At the centre of this site is an arginine, exposed on a helix of the target, with a second arginine one turn before it. Further along, the surface changes character: small alanines and serines give way to a greasy patch of isoleucine and leucine, then to a stretch rich in threonine with a lysine in its midst. A good binder has to satisfy all of these at once. The target is the Essential protein Yae1 N-terminal domain-containing protein from Enterobacterales, and the stretch used here may be only one domain of it.

Target sequence: MTIAQRLEHKARQEGYQEGLQEGRQEGLQEGRQEGRQEGRQEGRQEGRQEGSQEATLKIAHALLNSGIDRETVMKTTGLSQNKLEQILH

The binder is a minibinder of 64 residues, and it starts out like this.

Starting binder sequence: MSPKERQRQIRKLRRIAEETGNGAVKAGFLAADAGKLSDDTLTEILSEAEVILADKIEADAENN

Structure prediction before any mutation:
Amino acid sequence: MTIAQRLEHKARQEGYQEGLQEGRQEGLQEGRQEGRQEGRQEGRQEGRQEGSQEATLKIAHALLNSGIDRETVMKTTGLSQNKLEQILH
Amino acid sequence: MSPKERQRQIRKLRRIAEETGNGAVKAGFLAADAGKLSDDTLTEILSEAEVILADKIEADAENN
């Protein structure tokens, strides 16, 4: 096995591990697009998702109160305009 | 807080953003680095970023 083959094998292994982690994180975020509880996913995932999503919302709120532009906050957090208006109120 | 402590918190916030991939944490880092956040706001954002990091660590453990 050449050095190049070893690097390619290692890169594929790392891509597999990152793909698993990103897939899980993206699944959590996409569940929020469908609604916080619409998937329900048997409760376990619900509790973890709400903790992380609540923290994300609190960060977004603090940024908006500090005068950070809404477009930057929306793009980085993935929150809709309506959700940001709800946070500000 | 002291300028050195503020810098330490900003660096920690950056590392959490990198480890979690969370856009809100990254936005918090960028705002803090630009000098747009009060000390209280920076501390609050870092506290919430630590919650997000803990959730990511737990989620990663479930995938393994």

The structures are computed, not measured, and so is every effect on binding, judged from how a structure prediction model rated the interface.

The arginine in question is the target's R48, and its neighbour is R44. In the starting model, the binder meets the target with its second and third helices. On helix 3, E62 forms salt bridges with both arginines, D55 rests against R48 and S52, E48 pairs with K58, and I45 sits in the greasy patch of I59, A62 and L63. On helix 2, N22 hydrogen-bonds to T56, A24 touches T56, I59 and T77, and A31 and K36 lie against I68.

The first step is D55L. Following this mutation, binding to the target is predicted to be enhanced, so L55 enters the parent sequence. Position 55 lies midway along helix 3, where the aspartate touched R48 and S52 without a recorded salt bridge to the arginine. Leucine keeps both neighbours and adds G51. The gain comes despite the loss of the E48 salt bridge with K58 and of V51's contact with A55. A plausible reason is that a larger, greasy side chain covers this small-residue surface better than a short charged one.

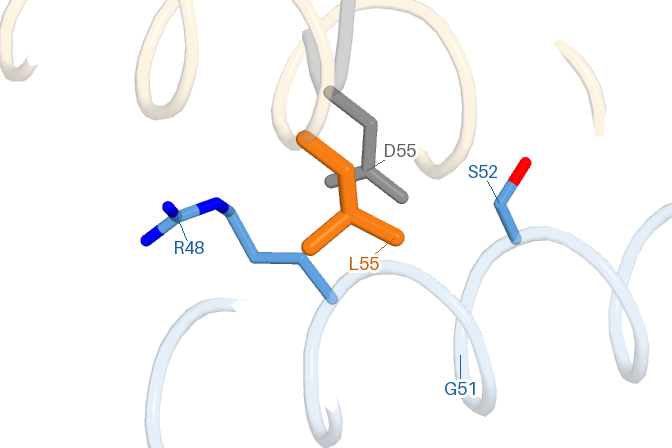
Close-up of D55L with the old side chain in gray, the new one in orange and the target's R48, G51 and S52 in blue. Dashes in these pictures mark polar contacts in a single prediction; the text follows the consensus of the predictions, so the two can differ.

The next step combines L30K + L55A + E62D. Per the model, the trio probably lowers affinity for the target, and the parent sequence stays as it was. Residue 30, on helix 2, has no lasting contact with the target as leucine or as lysine. On helix 3, A55 keeps R48 but gives up G51 and S52, while D62 holds its salt bridge to R48 and loses the one to R44. A59 also comes away from R48. E48 regains its bridge to K58 and V51 its contact with A55, yet these don't make up the difference. Shorter side chains at 55 and 62 may both contribute, but this step can't divide the blame.

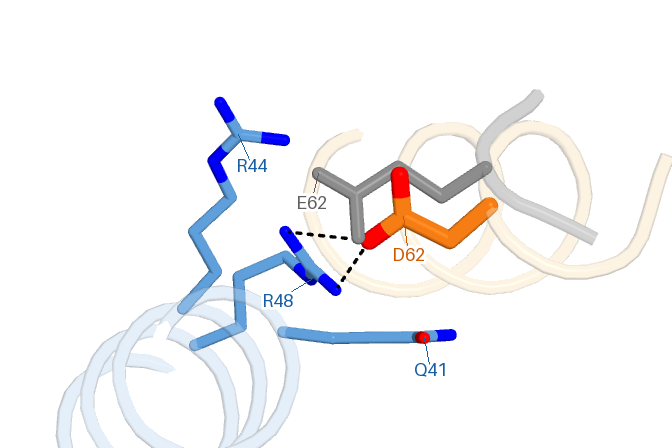
Close-up of E62D, with the target's Q41, R44 and R48.

E62W comes next, and its predicted affinity is flagged as down; the parent sequence is kept. Near the end of helix 3, the glutamate bridges R44 and R48. Tryptophan rests against R44 alone and forms no salt bridge. An aromatic ring can lie well against an arginine, but here that probably doesn't repay the lost negative charge.

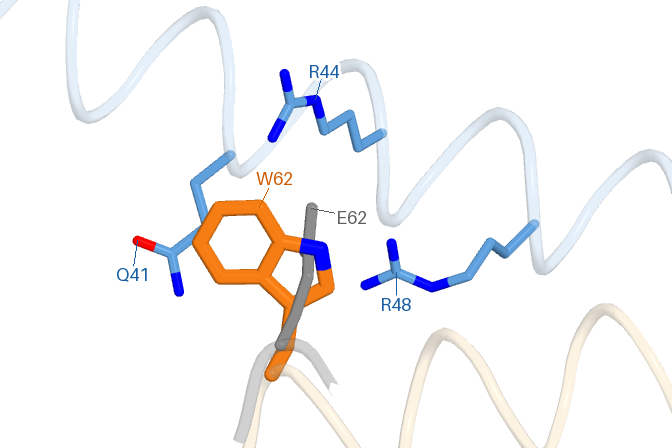
Close-up of E62W, with the target's Q41, R44 and R48.

The following step carries A24L + E44Q + E62S. With these three in place, the binder is predicted to bind the target far less readily, and none is carried forward. At the start of helix 2, L24 keeps the alanine's contacts with T56, I59 and T77 and reaches A60 as well. On helix 3, Q44 makes only marginal contact with K58 and A62, much as the glutamate did with A62. S62 loses both salt bridges and scarcely meets R48, while V51 gains A55. The missing charge at 62 is a likely part of the cost, but the contacts don't show how much the other two mutations add.

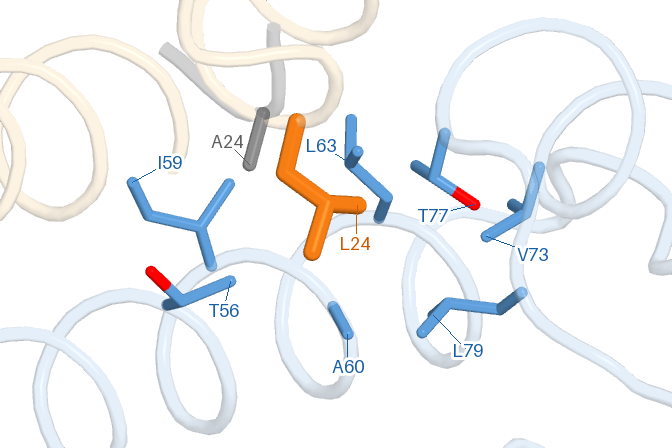
Close-up of A24L, with the target's T56, I59, A60, L63, V73, T77 and L79.

Now the binder carries E62N alone, and it is predicted to underperform the parent sequence in binding the target, so E62 stays. Asparagine is polar but uncharged. Both salt bridges disappear, and what remains is a slight contact with R48. The likely reason is that polarity alone is a poor substitute for a negative charge facing two arginines.

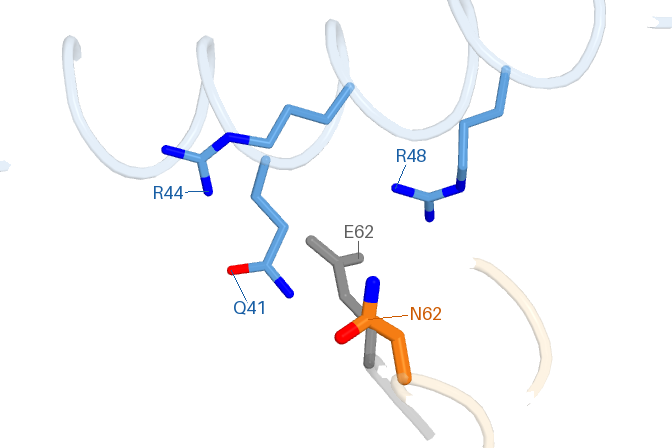
Close-up of E62N, with the target's Q41, R44 and R48.

The same position then takes E62I. According to the prediction, this variant binds the target worse than the parent sequence, which is left unchanged. Isoleucine gives up the bridges to R44 and R48, keeps only a glancing contact with R48, and A59 loses its own hold on that arginine. A greasy side chain has no charge to offer here, which probably accounts for the drop.

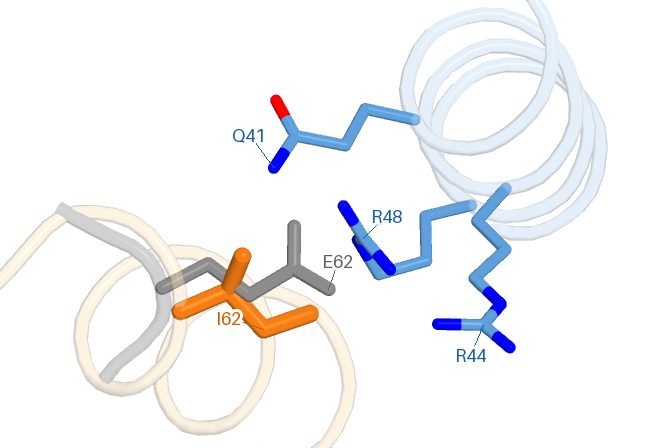
Close-up of E62I, with the target's Q41, R44 and R48.

Attention moves to helix 2 with D33H. Following this mutation, binding to the target is predicted to be unaltered, and D33 is retained. Neither the aspartate nor the histidine makes a lasting contact with the target in this model, which fits the absence of any effect.

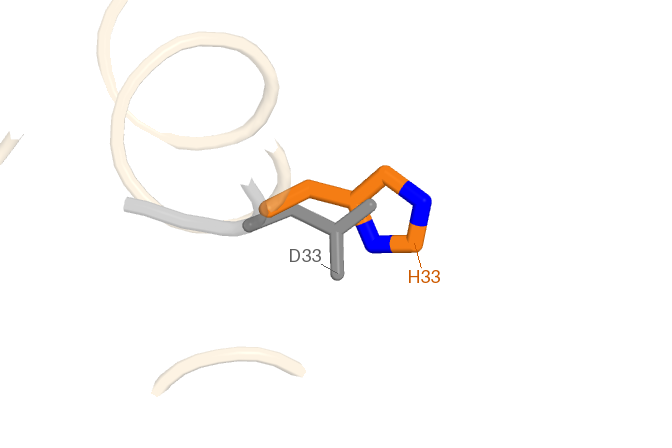
Close-up of D33H, where no target residue is close enough to be drawn.

At the start of helix 2 comes N22R. Per the model, it probably boosts affinity for the target, and R22 joins L55 in the parent sequence. The asparagine hydrogen-bonded to T56; the arginine hydrogen-bonds to S52 instead. Nearby, the backbone of A24 gains a hydrogen bond with the backbone of T76, while A31 loses its contact with I68. Arginine's greater length probably helps it find a partner further off, though one hydrogen bond traded for another doesn't fully explain the gain.

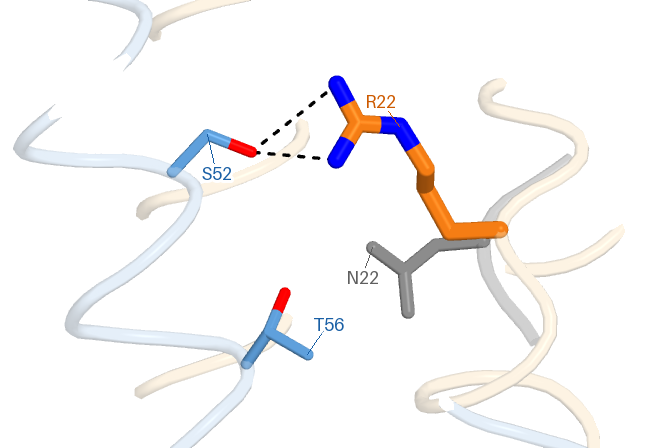
Close-up of N22R, with the target's S52 and T56.

D33H returns, this time alongside R22. Its predicted affinity is flagged as far down, and the parent sequence keeps D33. The binder now settles differently on the target. H33 reaches T72 and V51 touches A55, but A24 lets go of I59 and T77, and A27 of T76. The loss of those helix 2 contacts is the likeliest reason. The same mutation was neutral before R22 arrived, so its effect depends on its surroundings.

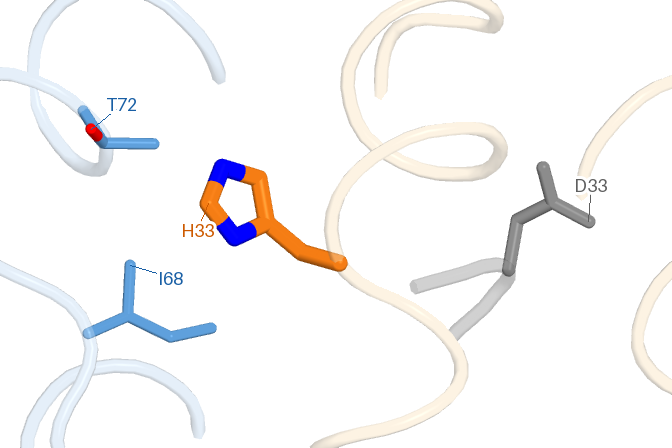
Close-up of D33H, with the old binder laid onto the new pose and the target's I68 and T72 drawn.

The next step puts that histidine in company: V25E + K26M + D33H. With all three, the binder is predicted to bind the target more readily, and they all enter the parent sequence. Valine 25 made only slight contact with I59; E25 now lies against K75. Lysine 26 had no lasting contact; M26 covers T76. H33 rests against I68. R22 swaps S52 for hydrogen bonds to the backbone of K75 and T76, and also touches T77. In exchange, A24 loses I59 and its backbone hydrogen bond with T76. An acid beside a lysine is sensible chemistry, but the three mutations can't be ranked. What can be said is that D33H alone was predicted to hurt this same parent, so the benefit needs at least one of the other two.

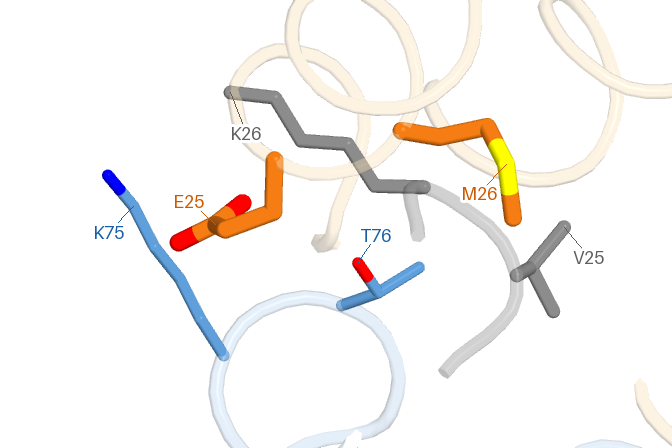
Close-up of V25E and K26M, with the old binder laid onto the new pose and the target's K75 and T76 drawn.

Back on helix 3, the step is L55A. The binder carrying it is predicted to fall far short of the parent sequence in binding the target, so L55 stays. Alanine still meets R48 but no longer G51 or S52. A59 loses R48 too, and E58 touching that arginine doesn't compensate. With this mutation on its own, the inference is cleaner than before: alanine is probably too small for this spot.

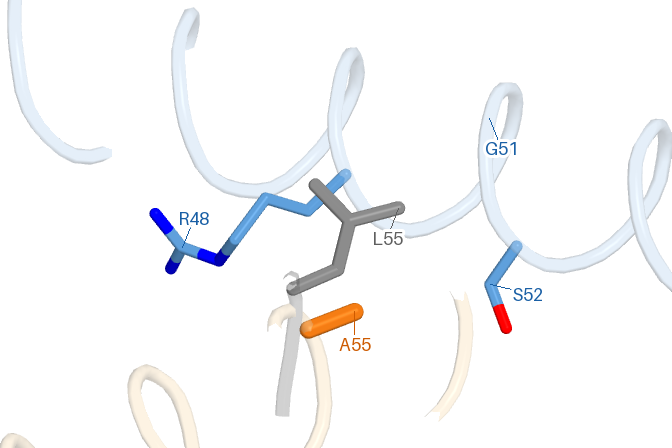
Close-up of L55A, with the target's R48, G51 and S52.

E62T follows. According to the prediction, this variant binds the target far worse than the parent sequence, and E62 is kept. In the current parent, the glutamate touches Q41 as well as bridging R44 and R48. Threonine has only faint contact with Q41 and R48, and at the far end of the interface R22 loses G78. Once again, the missing negative charge is the probable cause.

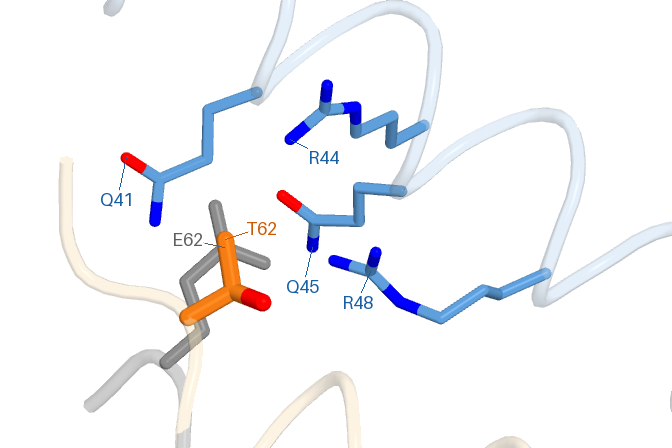
Close-up of E62T, with the target's Q41, R44, Q45 and R48.

The step after that is H33L. Following it, binding to the target is predicted to be greatly reduced, and H33 remains. Leucine holds the same contact with I68, so the trouble shows up elsewhere: E25 leaves K75, F29 leaves L63 and R22 leaves G78, while M26 picks up K75. Why a swap at 33 should disturb those neighbours isn't clear from the contacts.

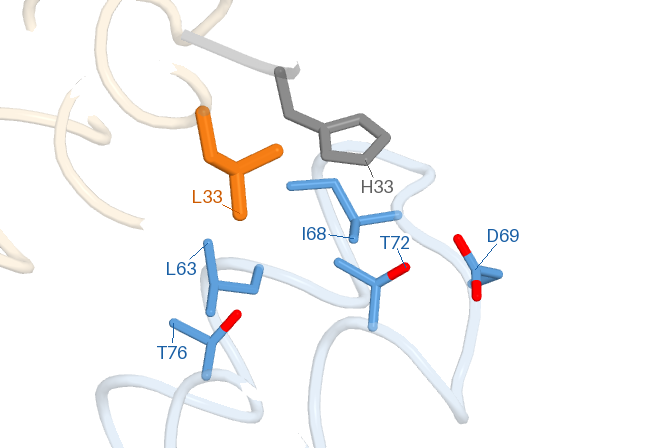
Close-up of H33L, with the target's L63, I68, D69, T72 and T76.

E25D tests the acid near the start of helix 2. Per the model, it probably does not alter affinity for the target, so the parent sequence keeps E25. Aspartate stays against K75 and even gains a salt bridge with it, while R22 loses G78. Both side chains carry a negative charge, which probably explains why they are interchangeable here.

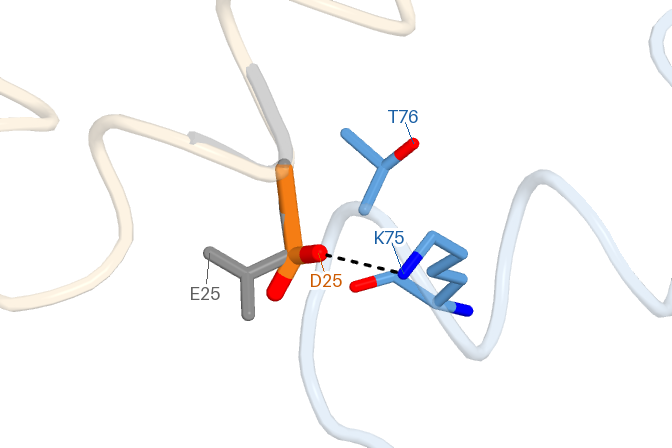
Close-up of E25D, with the target's K75 and T76.

Three mutations then arrive together: K36L + I52Q + L55T. Their combined predicted affinity is flagged as far down, and none is kept. At the end of helix 2, L36 has only weak contact with S66 and I68, where the lysine lay firmly against I68. On helix 3, Q52 exchanges the isoleucine's contacts with A55 and T56 for a hydrogen bond to T56, and T55 loses G51 while keeping R48 and S52. H33 also leaves I68, I45 leaves A62 and A59 leaves R48, with E58 gaining R48. Threonine is smaller and more polar than leucine, so L55T is a reasonable suspect, but the shares can't be separated.

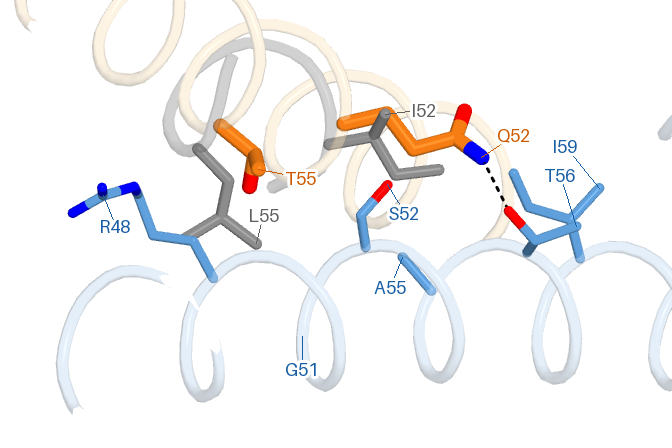
Close-up of I52Q and L55T, with the target's R48, G51, S52, A55, T56 and I59.

E62S now appears by itself. With it, the binder is predicted to bind the target less readily, and E62 stays in the parent sequence. The small, uncharged serine loses both salt bridges and hardly meets Q41 or R48. This supports the view that the same mutation was harmful in its earlier combination, though it doesn't clear the other two.

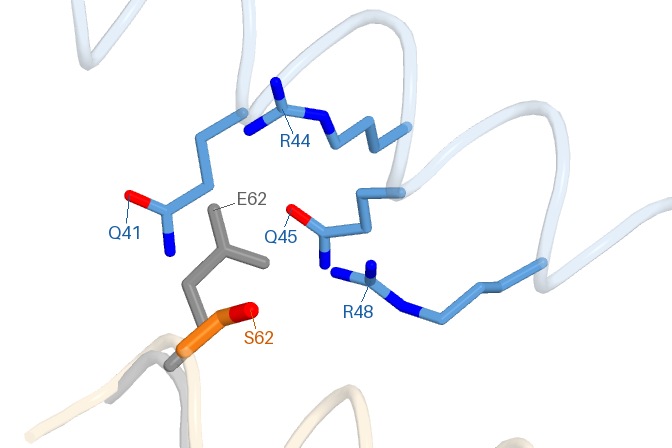
Close-up of E62S, with the target's Q41, R44, Q45 and R48.

In the middle of helix 2 comes F29Y. The binder carrying it is predicted to underperform the parent sequence by a wide margin, so F29 is kept. The phenylalanine sits against L63, I68, T72 and T76. Tyrosine loses the two greasy residues and keeps only weak contact with T72, K75 and T76. R22 also shifts, gaining a hydrogen bond to the backbone of T77 while losing the one to K75 and its contact with G78. Tyrosine's added hydroxyl is polar, which probably suits this greasy pocket poorly.

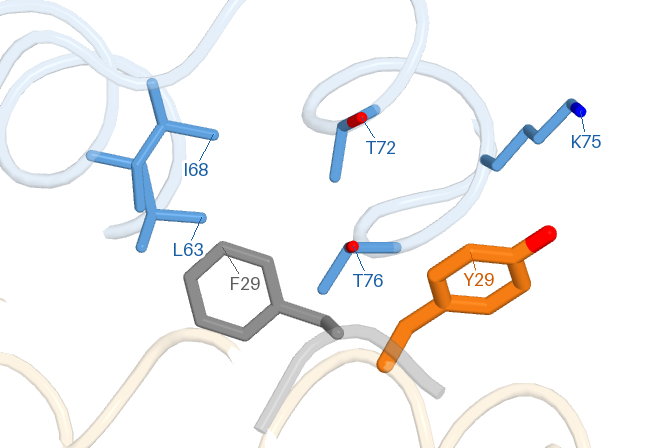
Close-up of F29Y, with the target's L63, I68, T72, K75 and T76.

The best design overall is therefore the one reached with V25E + K26M + D33H, on top of D55L and N22R. It is predicted to bind far better than the starting binder.

Final binder sequence: MSPKERQRQIRKLRRIAEETGRGAEMAGFLAAHAGKLSDDTLTEILSEAEVILALKIEADAENN

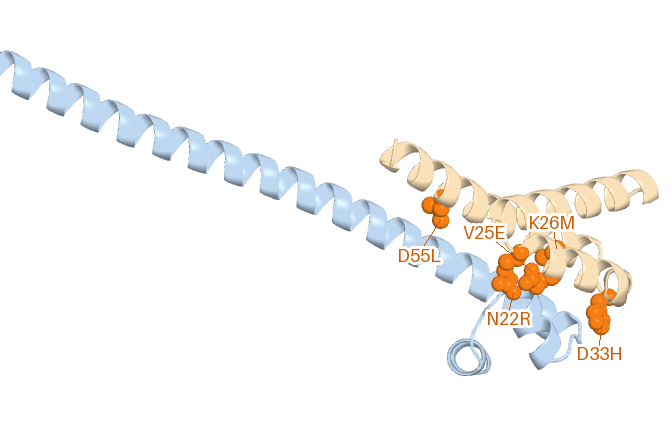
The whole final complex, with the target in pale blue, the binder in pale orange and the side chains that differ from the start as orange spheres.

Taken together, the predictions favor a binder that answers each part of this surface in kind. Facing R44 and R48, position 62 wants a glutamate. Tryptophan, asparagine, isoleucine, threonine and serine are each predicted to weaken binding when tried alone, so losing the negative charge is the thing to avoid. Aspartate keeps the charge but was tried only in a group that did worse, so it remains doubtful. Position 55 wants a leucine over R48, G51 and S52: aspartate and alanine do worse in direct comparison, and threonine appears only in a losing combination.

At the greasy patch, position 29 wants phenylalanine against L63 and I68, without tyrosine's extra hydroxyl. I45, I52 and V51 line the neighbouring surface in the final model and are sensible to keep greasy, though only I52 was changed, and never alone. The same caution covers K36, which lies against I68, and A24, where a larger leucine was tried only in company.

Around the threonines and K75, the predictions favor a long, hydrogen-bonding arginine at 22 and an acid at 25, where glutamate and aspartate look equivalent. M26 belongs to a successful group but has no test of its own. Histidine at 33 is favored only in that group's company, and leucine is a poor replacement for it. That may be the most useful lesson here: a side chain's value depends on its neighbours, so a mutation that looks neutral or harmful in one parent sequence can deserve another try in a different one.